# Nanobody substitutions against a putative Se/S carrier protein-like domain

The target was a putative Se/S carrier protein-like domain-containing protein from Tissierellia.

Target sequence: MIKEEFCVAVFNSTNHAIQGERILKDRNIKIKVIPTPREITASCGLSIRFDKNFLEEVLSCIQSTSLNIKGIYEIMRENGKRIVSKVY

Starting nanobody, numbered sequentially along the chain: QVQLVESGGGSVQAGGSLRLSCAASGNISGIRTYGWFRQAPGKEREGVAALNLLLGTTYYADSVKGRFTVSLDNAKNTVYLQMNSLKPEDTALYYCAAALYYILKGNLDESQVAYWGQGTQVTVSA

Co-folded model of the target and the binder:
Amino acid sequence: MIKEEFCVAVFNSTNHAIQGERILKDRNIKIKVIPTPREITASCGLSIRFDKNFLEEVLSCIQSTSLNIKGIYEIMRENGKRIVSKVY
Amino acid sequence: QVQLVESGGGSVQAGGSLRLSCAASGNISGIRTYGWFRQAPGKEREGVAALNLLLGTTYYADSVKGRFTVSLDNAKNTVYLQMNSLKPEDTALYYCAAALYYILKGNLDESQVAYWGQGTQVTVSA
């Protein structure tokens, strides 16, 4: 594990997370459903992880579909520490 | 930190045009949305325009839609507000704003602004 850098989409409810998974998969965006990282405060314990290279595509999807995301965070390792930045 | 410096304000007659500039400097790599706000005498500050730096999408307040255009010169890190068909109601102190979030649906809200410019005055006479 040379570096850790990815995005996490968080949701208001489990239903939104399940719908989000379907929408993103239908758009051929490579995702993984994960437990919401402890560093992120969210209403729902399910989140969607994706590579940061998909961020533009995910944001476009929010504008063009019923994808309902509470927020998106970038998670990265810097000097052995995880840094969490809200980007949406 | 980030410095935002506005320029291009001034006085113009109704129907005229002005272009405001906002030069951004410092640690600007975290900026994800630029916006313009304005505050007329005796009124609350309002969002005028916003530009999403990833998607290139824009938002405009209804009062300026079709007349104002926000753009970015990425090479100069300078945000512009082209203001056409100016009206006396556009008289205000105009502020450049930068946010650390991408804004998708709607205008940039004051609570989302991380950095403000000092403002530039625009006066439109009848």

All structures and binding outcomes here were computed, with no affinity measurements behind them.

## CDR1 and CDR3 along the strands and helix

The first variant combined R32H and K105D in the binder, and predicted affinity fell sharply. R32 in CDR1 had formed a salt bridge with target E74 and rested against V87, while K105 in CDR3 had hydrogen-bonded to the backbone of target I62. Removing both long, positive side chains left no reliable model of the complex, and either loss could have been responsible.

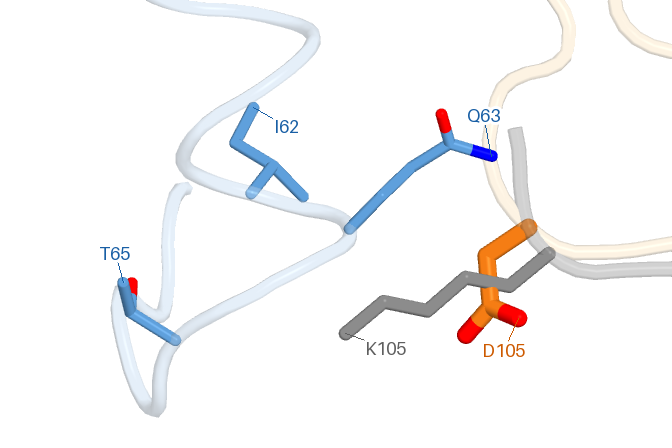
K105D on the parent's pose near target I62, Q63 and T65, with the old side chain gray, the new one orange and target residues blue. In every panel, a dashed line is a polar contact in that particular model; the discussion ignores those that don't recur across predictions.

R32P with Y102D was strongly disfavored by the calculation. Binder Y102 had lain against target L59 and V87 and made a backbone-to-backbone hydrogen bond with V87. Aspartate would bring charge to that nonpolar patch, and proline cannot form a salt bridge, though the pose was too uncertain to confirm either explanation.

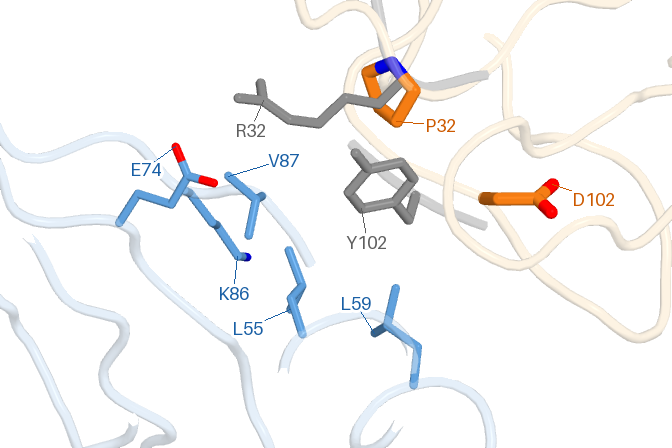
Y102D and R32P on the parent's pose, with target L55, L59, E74, K86 and V87.

Predicted affinity also fell steeply with Y101F and Y102R. Binder Y101 had leaned on target K86 and V87, and phenylalanine removed only its hydroxyl. A charged arginine in place of the ring at 102 seemed the likelier trouble, but the variant could not be placed with confidence.

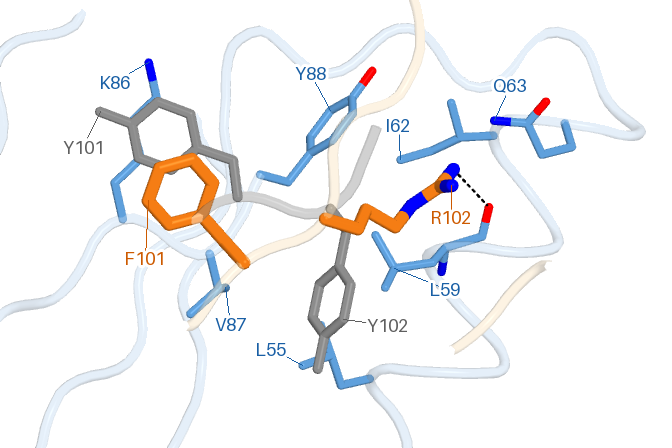
Y102R and Y101F with target residues including L59, K86 and V87.

With Y101I and I103V, predicted affinity rose, and this variant became the parent. Isoleucine kept the contacts with target K86 and V87, so an aromatic ring was not required there. Binder position 103 had no consistent contact before or after. The contacts did not explain the gain or say which substitution supplied it.

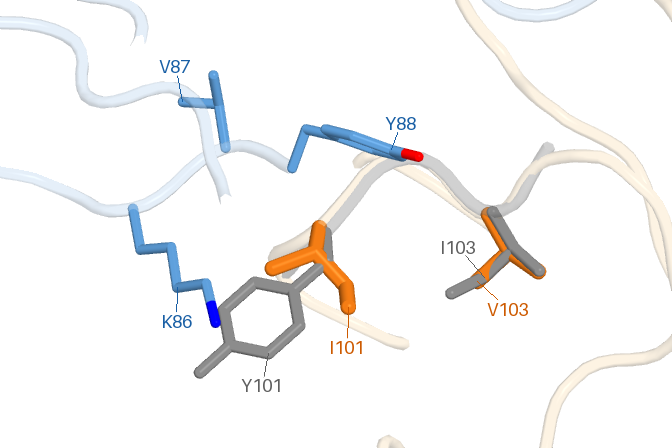
Y101I and I103V with target K86, V87 and Y88.

## CDR2 and the flanks of CDR3

The calculation strongly disfavored L55V with L104F. Binder L55 in CDR2 had touched E56 and L59 on the target helix, and L104 had nestled among target L59, I62, Q63 and Y88. Valine may have been too short or phenylalanine too bulky; no dependable pose emerged to distinguish them.

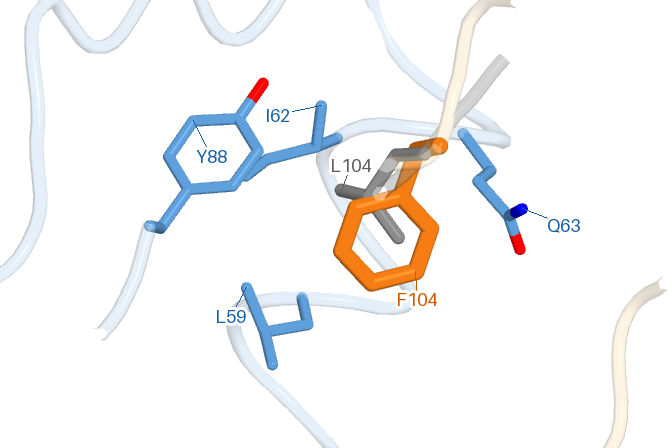
L104F with target L59, I62, Q63 and Y88.

T57S and L100K left predicted affinity essentially unchanged, and the parent was kept. Binder residue 57 only grazed target Q63, and residue 100 only grazed K86 and V87, before and after. Such peripheral placement probably explained why even a new charge was tolerated.

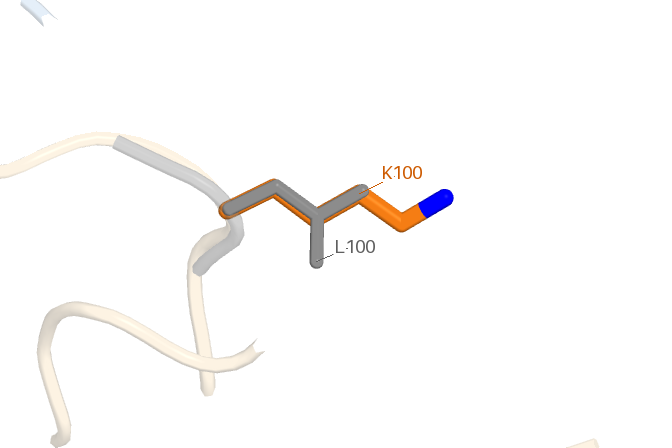
L100K, with no target residue near enough to be drawn.

For I101Y, V103P and N107F together, predicted affinity dropped far below the parent's, and the pose became uncertain. Of these binder positions, only 101 had steadily touched the target. Since tyrosine there had been compatible with the starting pose, suspicion also fell on the proline, which restricts the backbone, and the added ring at 107.

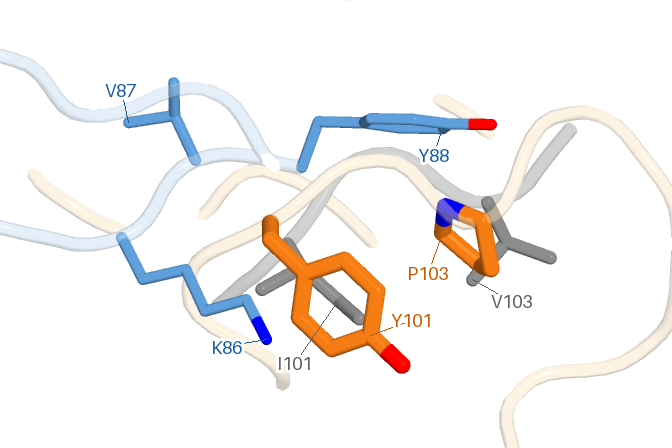
I101Y and V103P with target K86, V87 and Y88.

A99F with L108F was favored by the calculation, and both were carried forward. Neither binder position made steady target contact, before or after. Elsewhere, binder I101 and N107 gained contact with target Y88, while K105 lost its hydrogen bond and its packing against I62 and Q63. The larger side chains may have reshaped CDR3 from within.

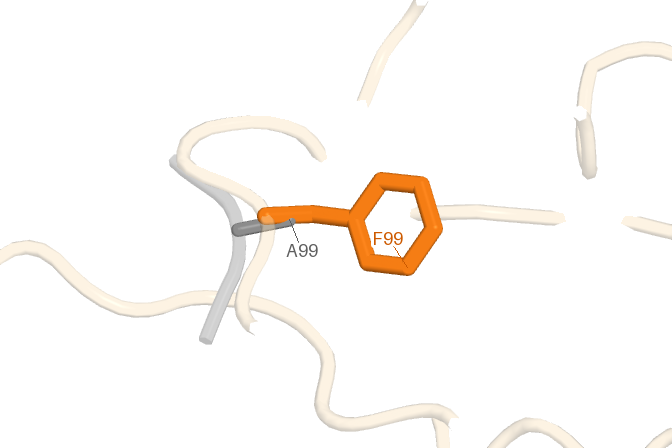
A99F, with no target residue within drawing range.

## CDR3 between the helix and target Y88

I101V and L104I lowered predicted affinity. Valine still reached target K86, V87 and Y88, and isoleucine kept I62, Q63 and Y88 while adding L59. Binder K105 hydrogen-bonded to the backbone of target I62 and T65, but Y102 lost a contact it had in the parent, with target L55. The added contacts evidently did not compensate, perhaps because the new side chains fitted less snugly.

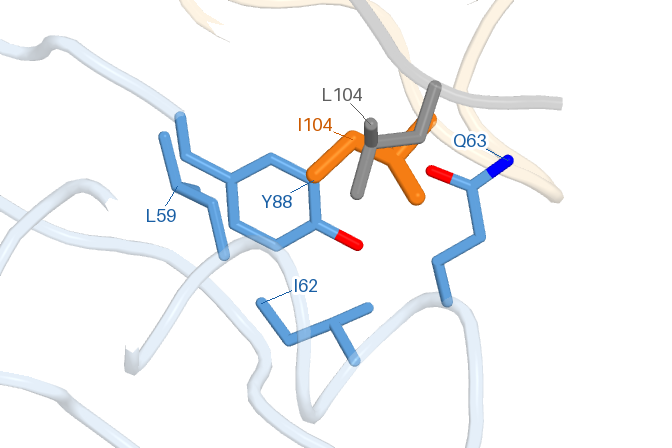
L104I with target L59, I62, Q63 and Y88.

The pair I101G and L104Q was heavily disfavored by the calculation and gave no trustworthy pose. Glycine removed the side chain that had covered target K86, V87 and Y88, and glutamine put an amide beside I62 and Y88. Both plausibly reduced the nonpolar surface buried.

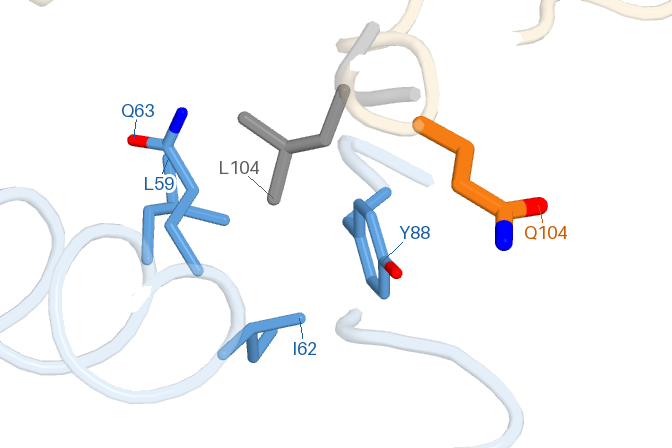
L104Q on the parent's pose, with target L59, I62, Q63 and Y88.

I101Y and F108L, both returns to starting residues, brought a large fall in predicted affinity. Tyrosine touched target V87 and Y88 but not K86, and binder N107 lost Y88, while K105 regained its hydrogen bond to I62. Position 108 still made no steady contact. F99 remained, so it was not sufficient to sustain the earlier gains.

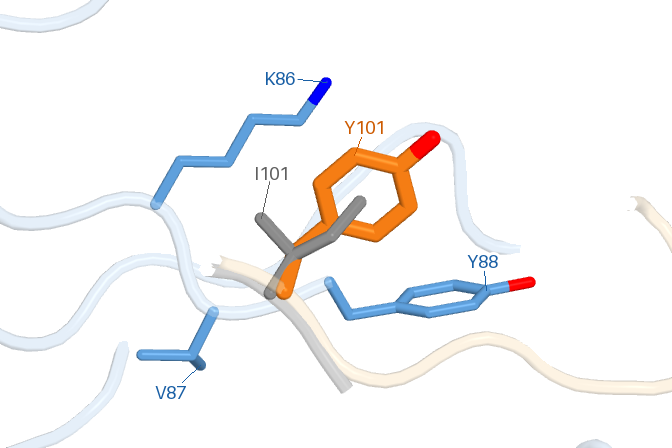
I101Y with target K86, V87 and Y88.

R32K, Y102W and N107H were strongly disfavored by the calculation, and the binder adopted a different pose. Lysine kept the charge but neither of arginine's contacts, with target E74 and V87. Tryptophan lay against target L59, Q63 and Y88, trading the backbone bond with V87 for one to Q63, and histidine lost Y88. Chemically similar residues did not preserve the arrangement.

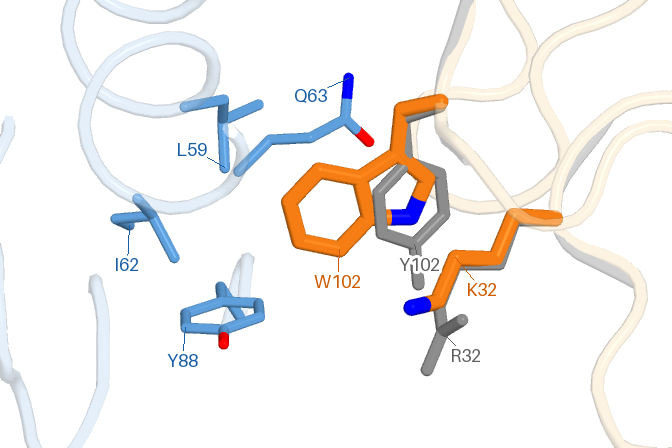
Y102W and R32K, with the old binder laid onto the new pose, near target L59, I62, Q63 and Y88.

Predicted affinity fell sharply for R32F with L104I, and no convincing complex formed in the model. Phenylalanine could not replace arginine's salt bridge with target E74. Because L104I had kept a pose when paired with I101V, R32F was the likelier cause of the larger loss.

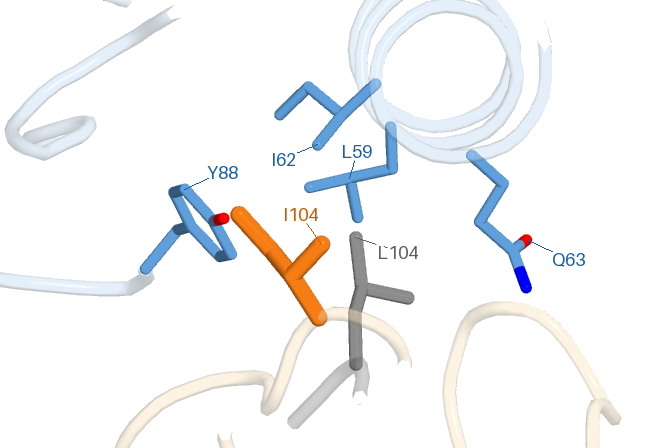
L104I on the parent's pose, with target L59, I62, Q63 and Y88.

## The helix face and the rim

L54G with N107Y caused a steep fall in predicted affinity. Binder L54 in CDR2 had covered target L55 and E56, whereas glycine only brushed E56. Tyrosine at 107 lost target Y88, and binder Y102 lost its packing with target L55 and V87. A new hydrogen bond from binder Y59 to target Q63 did not make up for what looked like a loosened hydrophobic cluster.

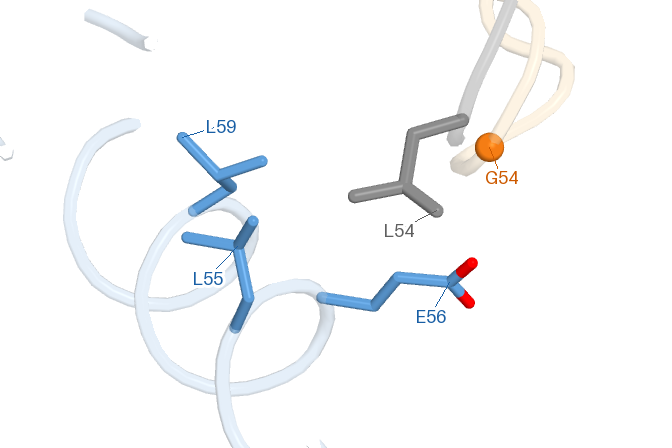
L54G with target L55, E56 and L59.

The calculation weighed heavily against L104P with N107T, leaving the pose unresolved. Both original binder residues had touched target Y88. Proline would shorten the side chain reaching I62 and Q63 and constrain the loop, a plausible but unproven cause.

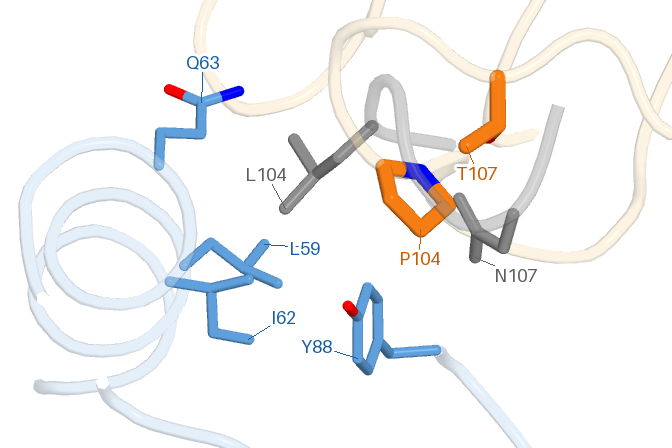
L104P and N107T with target L59, I62, Q63 and Y88.

With T57I, L104M and Q112D, predicted affinity fell. Isoleucine made firmer contact with target Q63, methionine kept leucine's partners and added L59, and aspartate lost a faint contact with target K86. The contacts offered no clear explanation, although methionine's flexibility might have carried a cost.

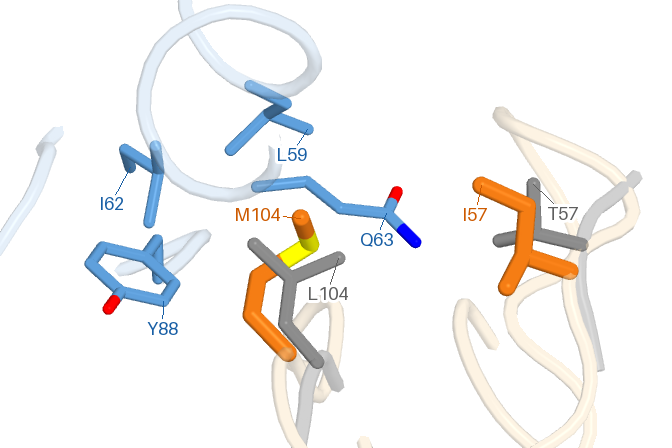
L104M and T57I with target L59, I62, Q63 and Y88.

L55S and N107I were markedly disfavored by the calculation. Serine at binder position 55 retained target E56 but no longer reached L59, and isoleucine at 107 lost target Y88. Uncovering either hydrophobic residue could have contributed.

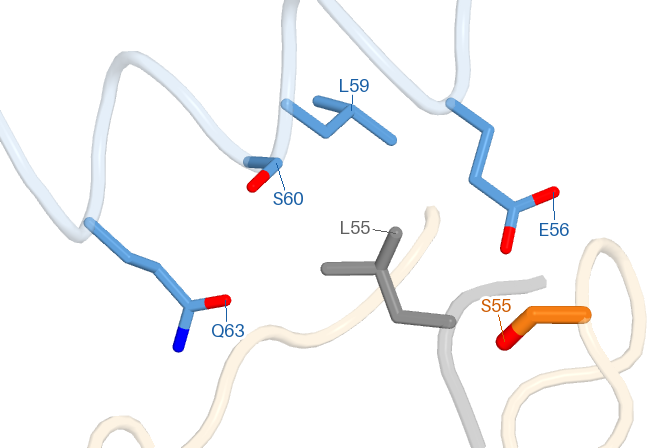
L55S with target E56, L59, S60 and Q63.

Predicted affinity held about level with L54I and L100F, so the parent stayed. Isoleucine kept target E56, although both it and binder Y102 lost target L55. Phenylalanine at 100 merely skimmed target K86 and V87, as leucine had. Contact with target L55 therefore appeared dispensable in this setting.

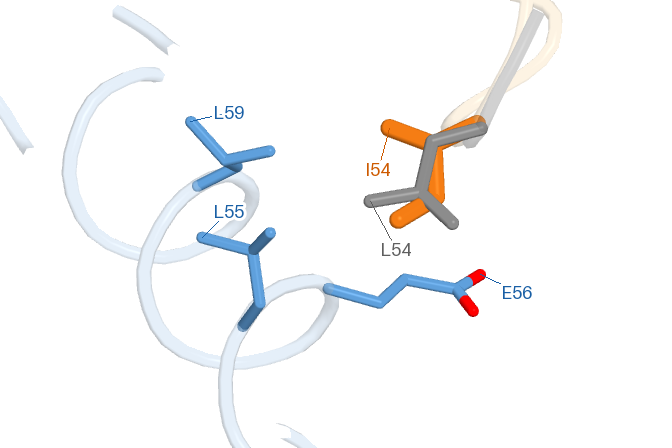
L54I with target L55, E56 and L59.

T33S, T57S and S111G raised predicted affinity, and all were kept. Binder S57 hydrogen-bonded to target Q63, which threonine had only grazed, and binder L55 also gained contact with Q63. Positions 33 and 111 had no steady contact before or after. T57S had made no such bond alongside L100K, so its effect probably depended on these substitutions or those inherited at 99 and 108.

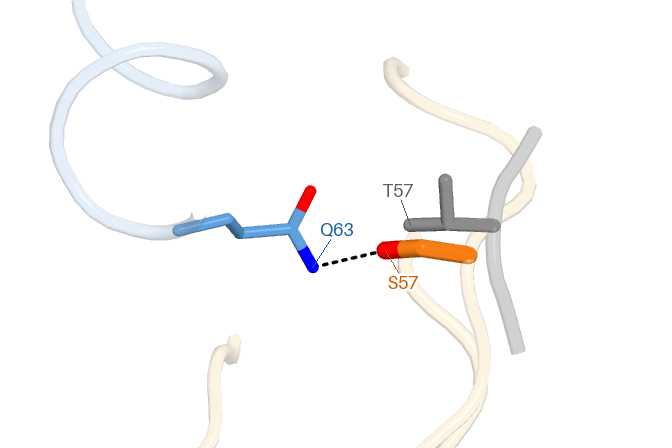
T57S with target Q63.

## What the target asks of a binder

The best design carried T33S, T57S, A99F, Y101I, I103V, L108F and S111G. It had a confidently modelled interface and was strongly favored over the start by the calculation.

Final sequence: QVQLVESGGGSVQAGGSLRLSCAASGNISGIRSYGWFRQAPGKEREGVAALNLLLGSTYYADSVKGRFTVSLDNAKNTVYLQMNSLKPEDTALYYCAAFLIYVLKGNFDEGQVAYWGQGTQVTVSA

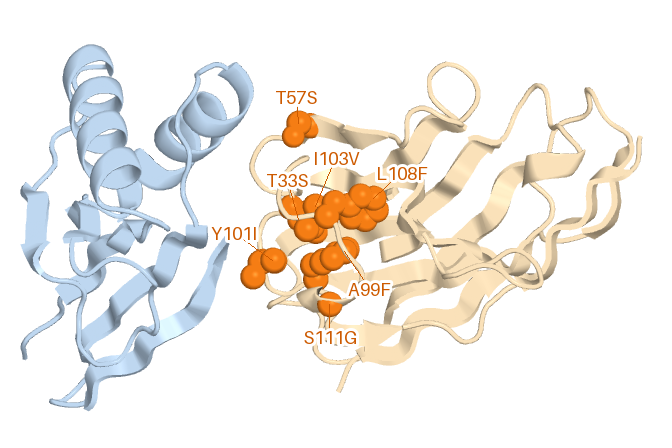
The final complex, with the target pale blue, the binder pale orange and side chains that differ from the start as orange spheres.

The predictions favored mostly hydrophobic coverage of the target's helix, from L55 to Q63, and its strand, from K86 to Y88. In CDR3 that meant isoleucine at 101 over the strand, tyrosine at 102 spanning helix and strand with a backbone bond to V87, and leucine at 104 among L59, I62, Q63 and Y88. Asparagine at 107 added contact with Y88. In CDR2 they favored leucine or isoleucine at 54, leucine at 55, and serine at 57 when it could hydrogen-bond to Q63. Arginine was preferred at 32, although the final model showed it against V87 without a steady salt bridge to E74.

Every variant that replaced binder R32, L55, Y102, L104 or N107 was disfavored, even with similar side chains. Substitutions always came in groups, so these preferences remain inferences. The calculations argued against charge at 102, shrinking the CDR2 leucines, and glycine or proline within 101 to 104, while position 100 tolerated very different chemistry. Extra contacts did not guarantee higher predicted affinity, and each favored variant included substitutions without steady target contact, suggesting that support for the loops also mattered.